Engineer: The target is an ABM domain-containing protein from Paenibacillus: MYICFVEYKIEDRYLNAYRDFMKEAKGQYSNMNIYEGTDQHGLFVELWQSESGEGAQQIKEERCSEHSSFAAVGEWISGGASKLHAWVFKPF

The starting antibody Fv is: VH: EVQLVESGGGLVQPGGSLRLSCAASGFTISLKIIHWVRQAPGKGLEWVGALQIGGKTYYNSNLKSRFTISRDTSKNTVYLQMNSLRAEDTAVYYCARQHDKSLLGTLAYWGQGTLVTVSS VL: DIQMTQSPSSLSASVGDRVTITCRASESVKYWLSWYQQKPGKAPKLLIYNAKNLVSGVPSRFSGSGSGTDFTLTISSLQPEDFATYYCKQDYSRTSTFGQGTKVEIK

Predicted complex (target, then binder):
């Protein structure tokens, strides 16, 4: 199982909007799970699953596109959309 | 068991308004990205707009001043409000659900369509 | 808006023929292109997404290829049920666009 890992920090004033958005996003994307940091306030991680490296790379490219269904999240990121980070990981 | 059913089509005069409904069964419509697509008689498919995650809407640039997409979660329904209708708006209107794995715009499930006729 | 141009506009072929339909985008859409089949009086049906990914339940005689601006839908051995109009659609931009369609008629 390959993973696309996406992380960012959400500004406090947008946390409620972000949580509401992600409730809907989880309904659309069953292969994505959201995690909230316990050591750093407002830090969030999306973990996307794919059975192939090509699929995980396609998820990364789509997720990071300014045209993606997730483009609104970039407006809420502390330090701006450029502070979103994403990587693909292969099974060990 | 995923179904989309459009309704509300019919005959309307130029300058009039009409609201189309897209009723969903087999899924919760507020958790899915829904698009509208139309097809004039004998013509090709034309994308109308989409209702994205979080309720944000996007429209075909030629239509966005006259058409509005909304939803009613309690009725499991998406709407297309069409105003200032013109003869060129005569078409079959489809609603479609975006593919579950697409973060962009692939359309996997389609309704049967509802016919709108704009005529004097 | 990104314009999508299909070629040919229509074609006639016999059962068993190899059929090729092309779609050209006015600017790169990378691999985010989908293909749809529409029979008269029916809603469109998704065949292929991300240029080459065949939807479950679609016959394996259908295939897609291409990237960037040039894309191809191929039917390896045309069947009577493949009489339809085929549309490409770019899924890349927020304001999505269809090609004008290619009507496939069986001789």
């Amino acid at each position: 199982m390959y993973i696309c890992f996406v992380e960012y920090k959400i500004e406090d004033r947008y946390l409620n909007a972000y949580r509401d958005f992600m409730k809907e996003a989880k309904g659309q994307y069953s292969n994505m799970n959201i995690y909230e940091g316990t050591d750093q306030h407002g830090l969030f991680v999306e973990l996307w699953q794919s059975e192939s490296g090509e699929g995980a790379q396609q998820i990364k490219e789509e997720r990071c596109s300014e045209h993606s269904s997730f483009a609104a999240v970039g407006e809420w990121i502390s330090g701006g959309a450029s502070k979103l980070h994403a990587w693909v990981f292969k099974p060990f | 068991e995923v179904q989309l059913v459009e309704s509300g089509g019919g005959l309307v005069q130029p300058g009039g308004s009409l609201r189309l409904s897209c009723a969903a069964s087999g899924f919760t419509i507020s958790l899915k990205i829904i698009h509208w697509v139309r097809q004039a008689p004998g013509k090709g498919l034309e994308w109308v707009g989409a209702l994205q995650i979080g309720g944000k809407t996007y429209y075909n640039s030629n239509l966005k001043s006259r058409f509005t997409i909304s939803r009613d979660t309690s009725k499991n329904t998406v709407y297309l409000q069409m105003n200032s209708l013109r003869a060129e708006d005569t078409a079959v209107y489809y609603c479609a659900r975006q593919h579950d794995k697409s973060l962009l715009g692939t359309l996997a499930y389609w309704g049967q369509g509802t016919l709108v006729t704009v005529s004097s | 808006d990104i314009q999508m141009t299909q070629s040919p506009s229509s074609l006639s072929a016999s059962v068993g023929d190899r059929v090729t339909i092309t779609c050209r985008a006015s600017e790169s859409v990378k691999y985010w292109l989908s293909w749809y089949q529409q029979k008269p009086g029916k809603a469109p049906k998704l065949l292929i997404y991300n240029a080459k990914n065949l939807v479950s339940g679609v016959p394996s005689r259908f295939s897609g290829s291409g990237s960037g601006t040039d894309f191809t839908l191929t039917i390896s051995s045309l069947q009577p049920e493949d009489f339809a109009t085929y549309y490409c659609k770019q899924d890349y931009s927020r304001t999505s666009t269809f090609g004008q369609g290619t009507k496939v008629e069986i001789k």

How does it sit?

Analyst: The structures and all effects on binding are computed, not measured. Numbering is sequential along each chain; binder residues carry VH or VL, and unmarked residues are the target's. VH L103 in CDR-H3 nestles among Y29, W48, E62, R63 and F70. CDR-H1 and CDR-H2 meet the helix bearing F21 and Q28, while VL lines the helix bearing Q58 and E62 and reaches the H67 loop.

Engineer: What about VH I to V at position 53, H to Y at 99 and T to P at 106?

Analyst: VH I53 touches F21, E24, A25, Q28 and Y29, VH H99's backbone bonds to Q28, and VH T106 has no steady partner. This variant is predicted to strengthen binding and becomes the parent. VH V53 touches F21 and S69, while the other two lack steady contacts. The smaller valine may let VH L31 reach F21 and A25, though no substitution is isolated.

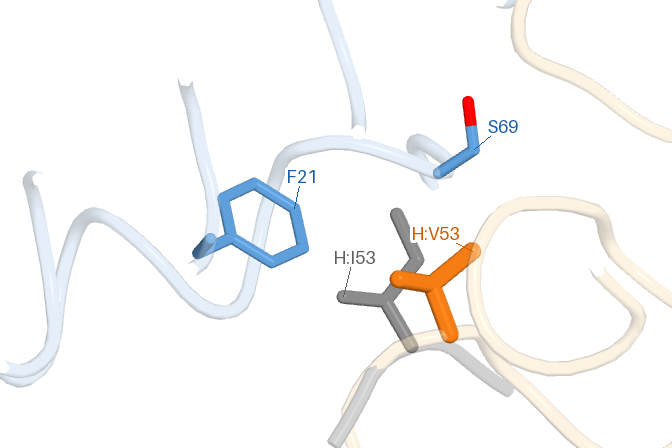
VH I53V near F21 and S69, old binder overlaid on the new pose, with the old side chain gray, the new orange and target residues blue. Throughout, dashed lines are the polar contacts of just the one model drawn; the text goes by what most predictions agree on, which may be fewer bonds.

Engineer: And VH Q to W at position 52 with Q to H at 98?

Analyst: VH Q52 skims the H67 loop, and VH Q98 hydrogen-bonds to S69. Predicted binding weakens sharply. Tryptophan rests on H67 and S68, but histidine loses the S69 bond, possibly outweighing that gain.

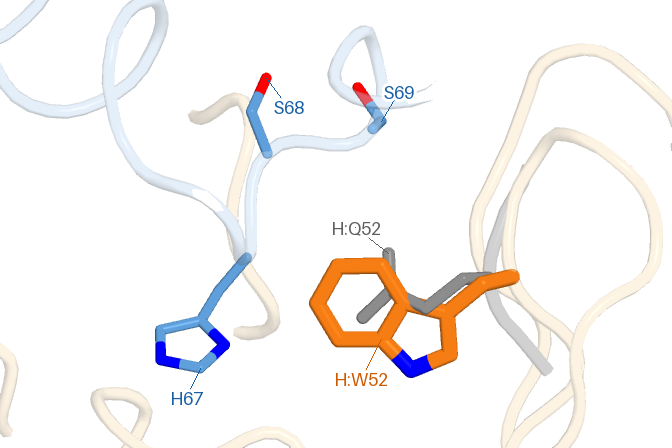
VH Q52W beside H67, S68 and S69.

Engineer: VH L to F at position 104, with VL N to D at 53 and R to H at 94?

Analyst: VH L104 touches E62 and H67, VL N53 bonds to Q58, and VL R94 touches H67. Binding is predicted to weaken greatly. No reliable pose emerges, so crowding by phenylalanine is only a guess.

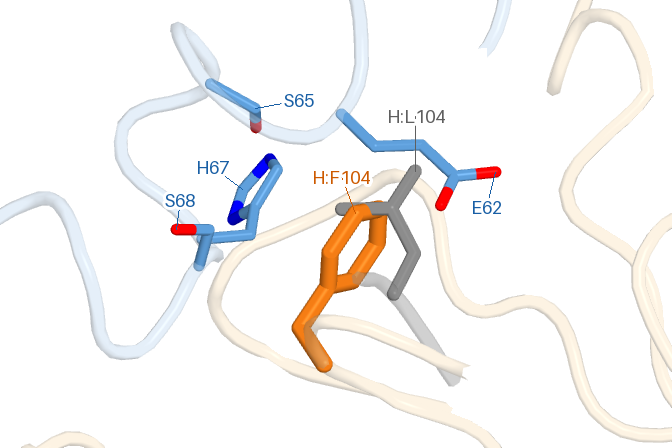
VH L104F near E62 and H67.

Engineer: VH L to W at position 31 and L to H at 103?

Analyst: VH L31 lies against F21, E24, A25 and Q28; VH L103 fills the W48 pocket. Modelled binding weakens severely, with no dependable pose. Polar histidine may suit that largely aromatic pocket poorly, or tryptophan may crowd the helix.

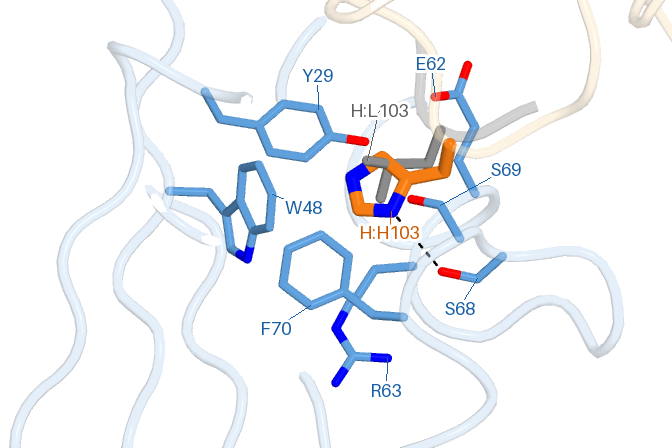
VH L103H with Y29, W48 and F70.

Engineer: VH K to G at position 101 and L to I at 103, plus VL Y to F at 31?

Analyst: VH K101 grazes E62, VH L103 occupies the pocket, and VL Y31 touches Q58 and hydrogen-bonds to E61. These are predicted to weaken binding greatly, leaving the pose uncertain. Altered branching, a floppier loop or the missing hydroxyl could each contribute.

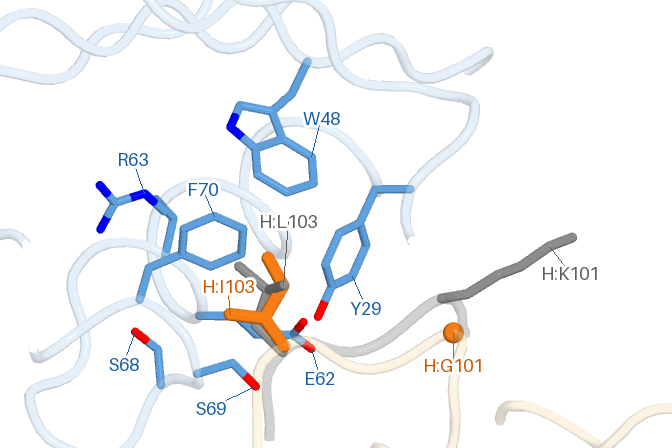
VH L103I and K101G, with Y29, W48 and E62.

Engineer: What of VH G to N at position 54 and VL Y to S at 31?

Analyst: VH G54 brushes A72, while VL Y31 engages Q58 and E61. Expected binding is far weaker. Asparagine still only brushes A72, and serine just grazes Q58, probably too short to reach E61.

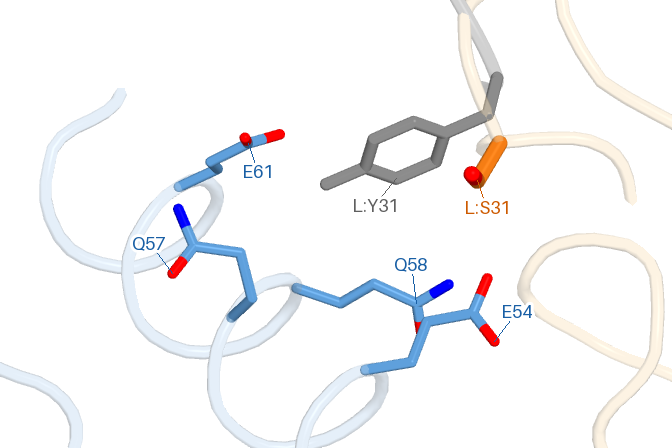
VL Y31S near Q58 and E61.

Engineer: VH L to D at position 104 with VL S to T at 93?

Analyst: VH L104 covers E62 and H67; VL S93 skims H67. The pair is predicted to weaken binding sharply. The pose is unresolved, but aspartate would plausibly repel E62.

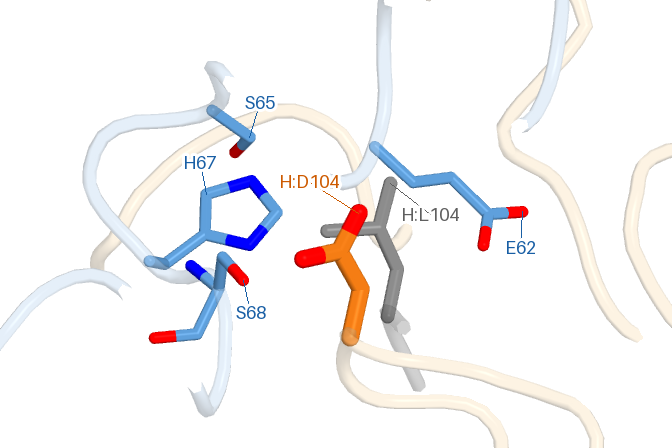
VH L104D near E62 and H67.

Engineer: VH L to I at position 31 and V to R at 53?

Analyst: VH L31 lines the F21 helix, and VH V53 touches F21 and S69. Computed binding weakens greatly. Arginine meets F21 and A25 and bonds to Q28, while isoleucine touches only E24 and G27. The bond from VH Q98 to S69 disappears, suggesting poorer seating.

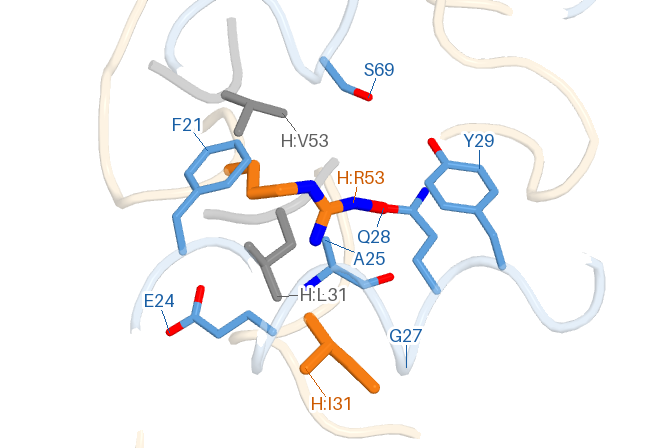
VH V53R and L31I with F21, E24 and Q28.

Engineer: VH Q to S at position 98, with VL W to F at 32 and R to L at 94?

Analyst: VH Q98 bonds to S69, VL W32 covers E61 and bonds to E62, and VL R94 touches H67. Predicted binding is much weaker. Leucine keeps H67, but serine and phenylalanine lose those hydrogen bonds, the likely cost.

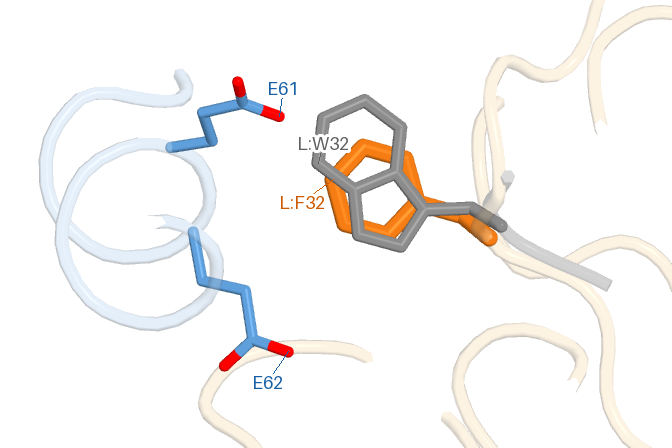
VL W32F beside E61 and E62.

Engineer: VH K to S at position 101 alone?

Analyst: VH K101 only grazes E62. The substitution is predicted to weaken binding. Serine grazes it too, so lysine's charge may help near this acidic helix.

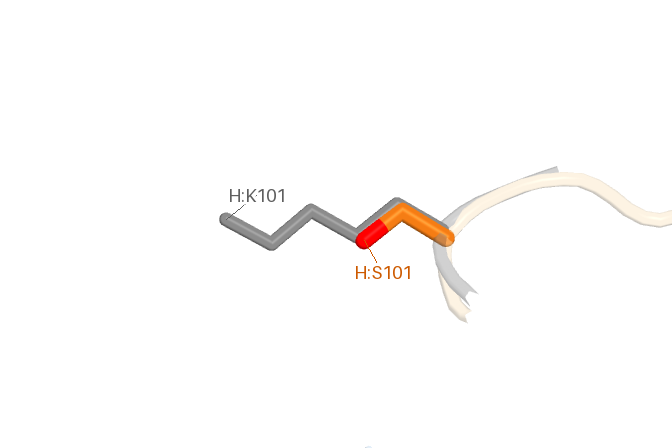
VH K101S, with no target residue close enough to draw.

Engineer: VH L to Y at position 103 and VL K to Q at 30?

Analyst: VH L103 sits in the pocket; VL K30 brushes E61. Modelled binding weakens greatly, without a trustworthy pose. Tyrosine may be too bulky there.

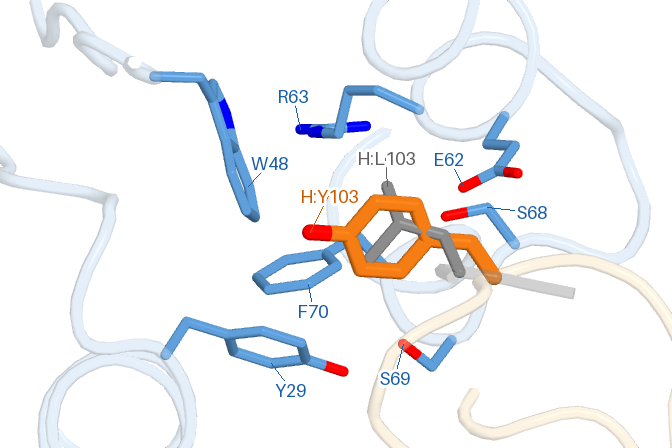
VH L103Y with Y29, W48 and F70.

Engineer: And VH L to Y at position 103 with I to Y at 33 and K to H at 101?

Analyst: Besides the pocket leucine, this replaces VH I33 against S69 and VH K101 near E62. Again, binding is predicted to weaken severely. No pose is convincing, and the shared tyrosine is a reasonable suspect.

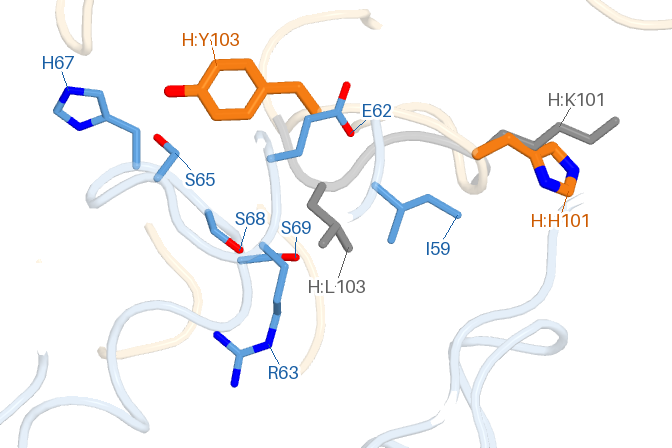
VH L103Y and K101H overlaid on the parent's pose, near E62, R63 and S69.

Engineer: VH S to R at position 30, Q to R at 52 and V to I at 53?

Analyst: VH S30 has no steady partner, VH Q52 skims the H67 loop, and VH V53 touches F21 and S69. Predicted binding weakens. VH R30 brushes K23 and E24, and VH R52 bonds to the loop's backbone. Isoleucine spreads along the helix, perhaps displacing VH L31, which loses F21 and A25.

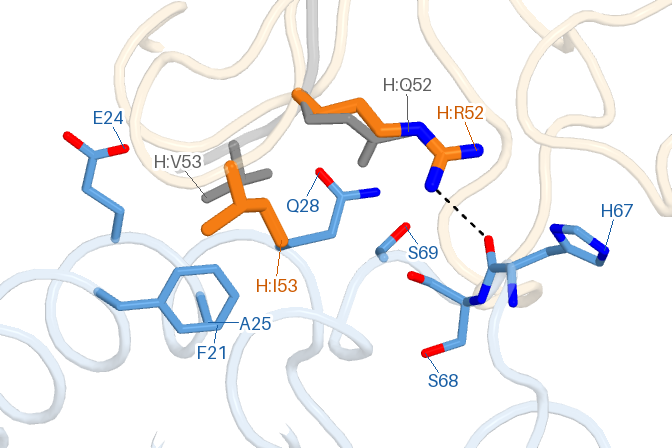
VH V53I and Q52R near F21, H67 and S68, old binder overlaid on the new pose.

Engineer: VH V to H at position 53 and L to M at 103?

Analyst: Valine touches F21 and S69; leucine fills the pocket. Predicted binding is about unchanged, so the parent stays. Histidine meets F21 and A25. Methionine keeps the pocket contacts and adds I59, presumably because it is flexible and nonpolar.

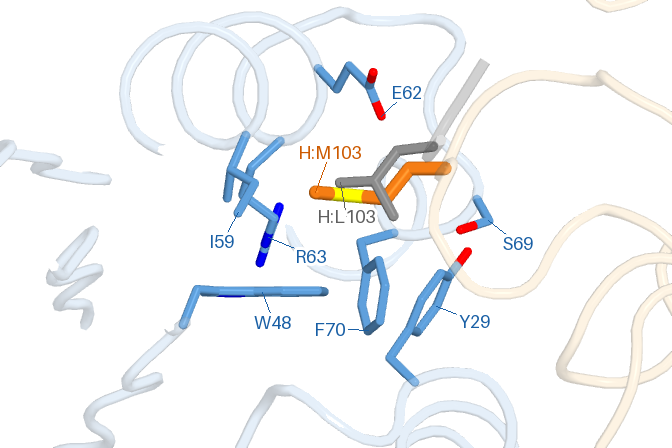
VH L103M among Y29, W48, I59 and F70.

Engineer: VL R to M at position 94?

Analyst: VL R94 rests on H67. The substitution is predicted to strengthen binding and is carried forward. Methionine keeps that contact, and VH Q52 gains bonds to the backbone of H67 and S68. An uncharged neighbor may let this loop settle closer.

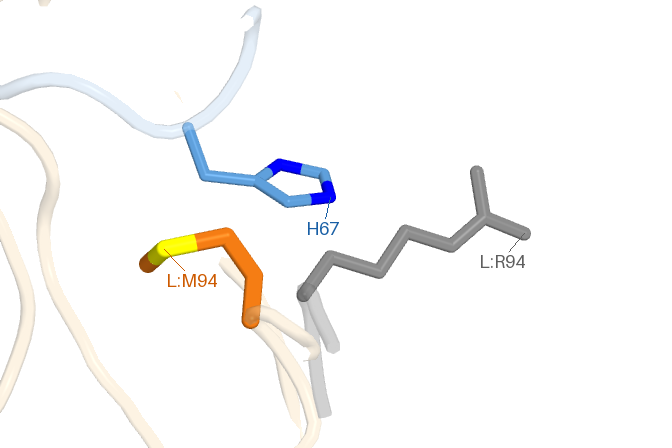
VL R94M beside H67.

Engineer: VH I to V at position 29?

Analyst: VH I29 lacks a steady target contact. Computed binding hardly changes, and the parent stays. Valine makes none either, which probably explains it.

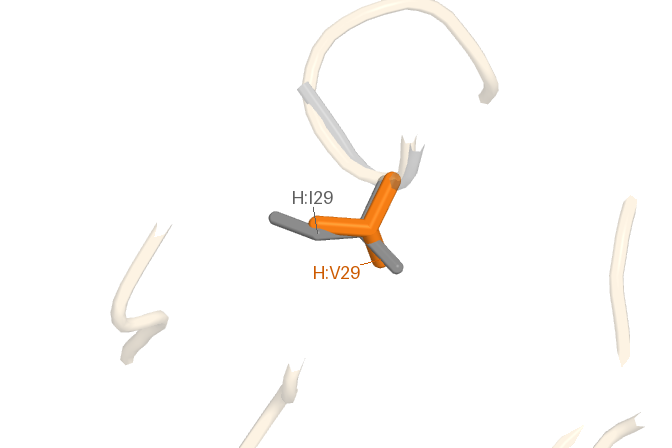
VH I29V, with no target residue within drawing range.

Engineer: VH G to S at position 105 and VL S to Y at 93?

Analyst: VH G105 has no lasting contact, and VL S93 skims H67. Together they are predicted to strengthen binding, making a new parent. The contacts stay the same and do not explain why.

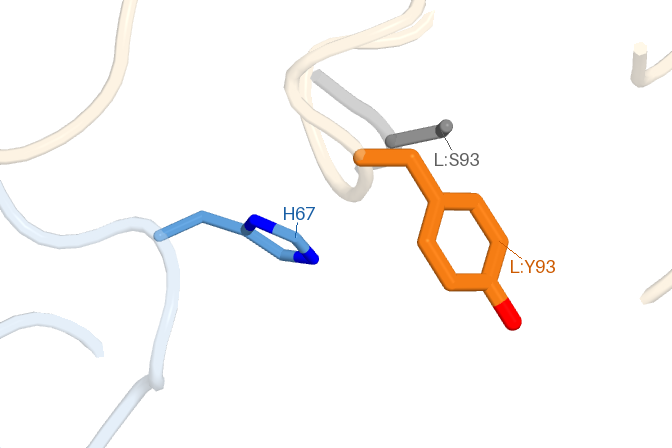
VL S93Y beside H67.

Engineer: VH I to Q at position 33 and S to K at 102, with VL Y to D at 93?

Analyst: VH I33 rests on S69, VH S102 grazes E62, and VL Y93 skims H67. Expected binding weakens greatly. Glutamine bonds to H67 and S69, lysine forms a salt bridge with E62, and aspartate contacts H67. However, CDR-H1 loses bonds to Q28 and Y29, which may cost more.

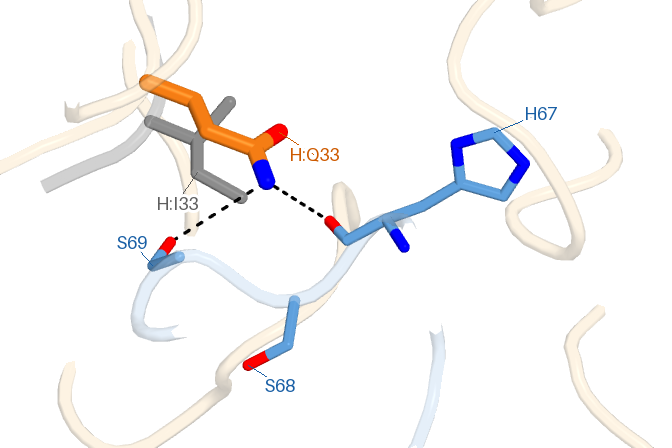
VH I33Q near H67, S68 and S69.

Engineer: Which design comes out best?

Analyst: The one carrying VH V53, Y99, S105 and P106 with VL Y93 and M94, predicted to bind far more strongly than the start: VH: EVQLVESGGGLVQPGGSLRLSCAASGFTISLKIIHWVRQAPGKGLEWVGALQVGGKTYYNSNLKSRFTISRDTSKNTVYLQMNSLRAEDTAVYYCARQYDKSLLSPLAYWGQGTLVTVSS VL: DIQMTQSPSSLSASVGDRVTITCRASESVKYWLSWYQQKPGKAPKLLIYNAKNLVSGVPSRFSGSGSGTDFTLTISSLQPEDFATYYCKQDYYMTSTFGQGTKVEIK

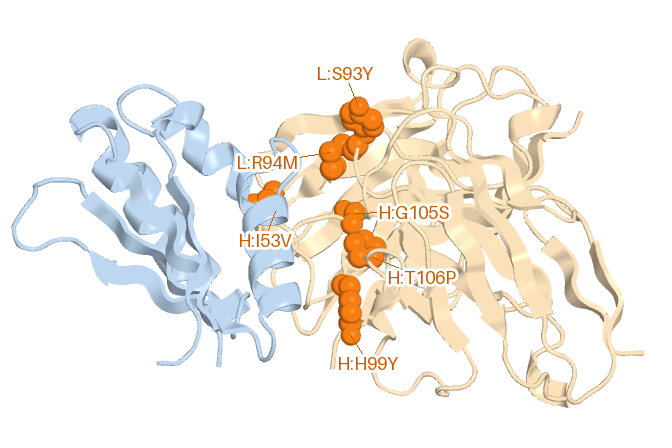
The final complex, target pale blue and binder pale orange, with side chains that differ from the start as orange spheres.

Engineer: What does this target want from a binder?

Analyst: The predictions favor leucine, or perhaps methionine, at VH 103 in the W48 pocket, with VH L104 alongside. They favor VH L31 and a small nonpolar VH 53 against F21, VH Q52 and Q98 hydrogen-bonding to the H67 loop, and uncharged methionine at VL 94. Near E61 and E62, they prefer aromatics that donate hydrogen bonds, VL Y31 and W32, plus lysine at VH 101.

They disfavor rings or isoleucine at VH 103, phenylalanine or aspartate at VH 104, and new contacts gained at the expense of CDR-H1's hold on Q28 and Y29, although these warnings rest on combined substitutions.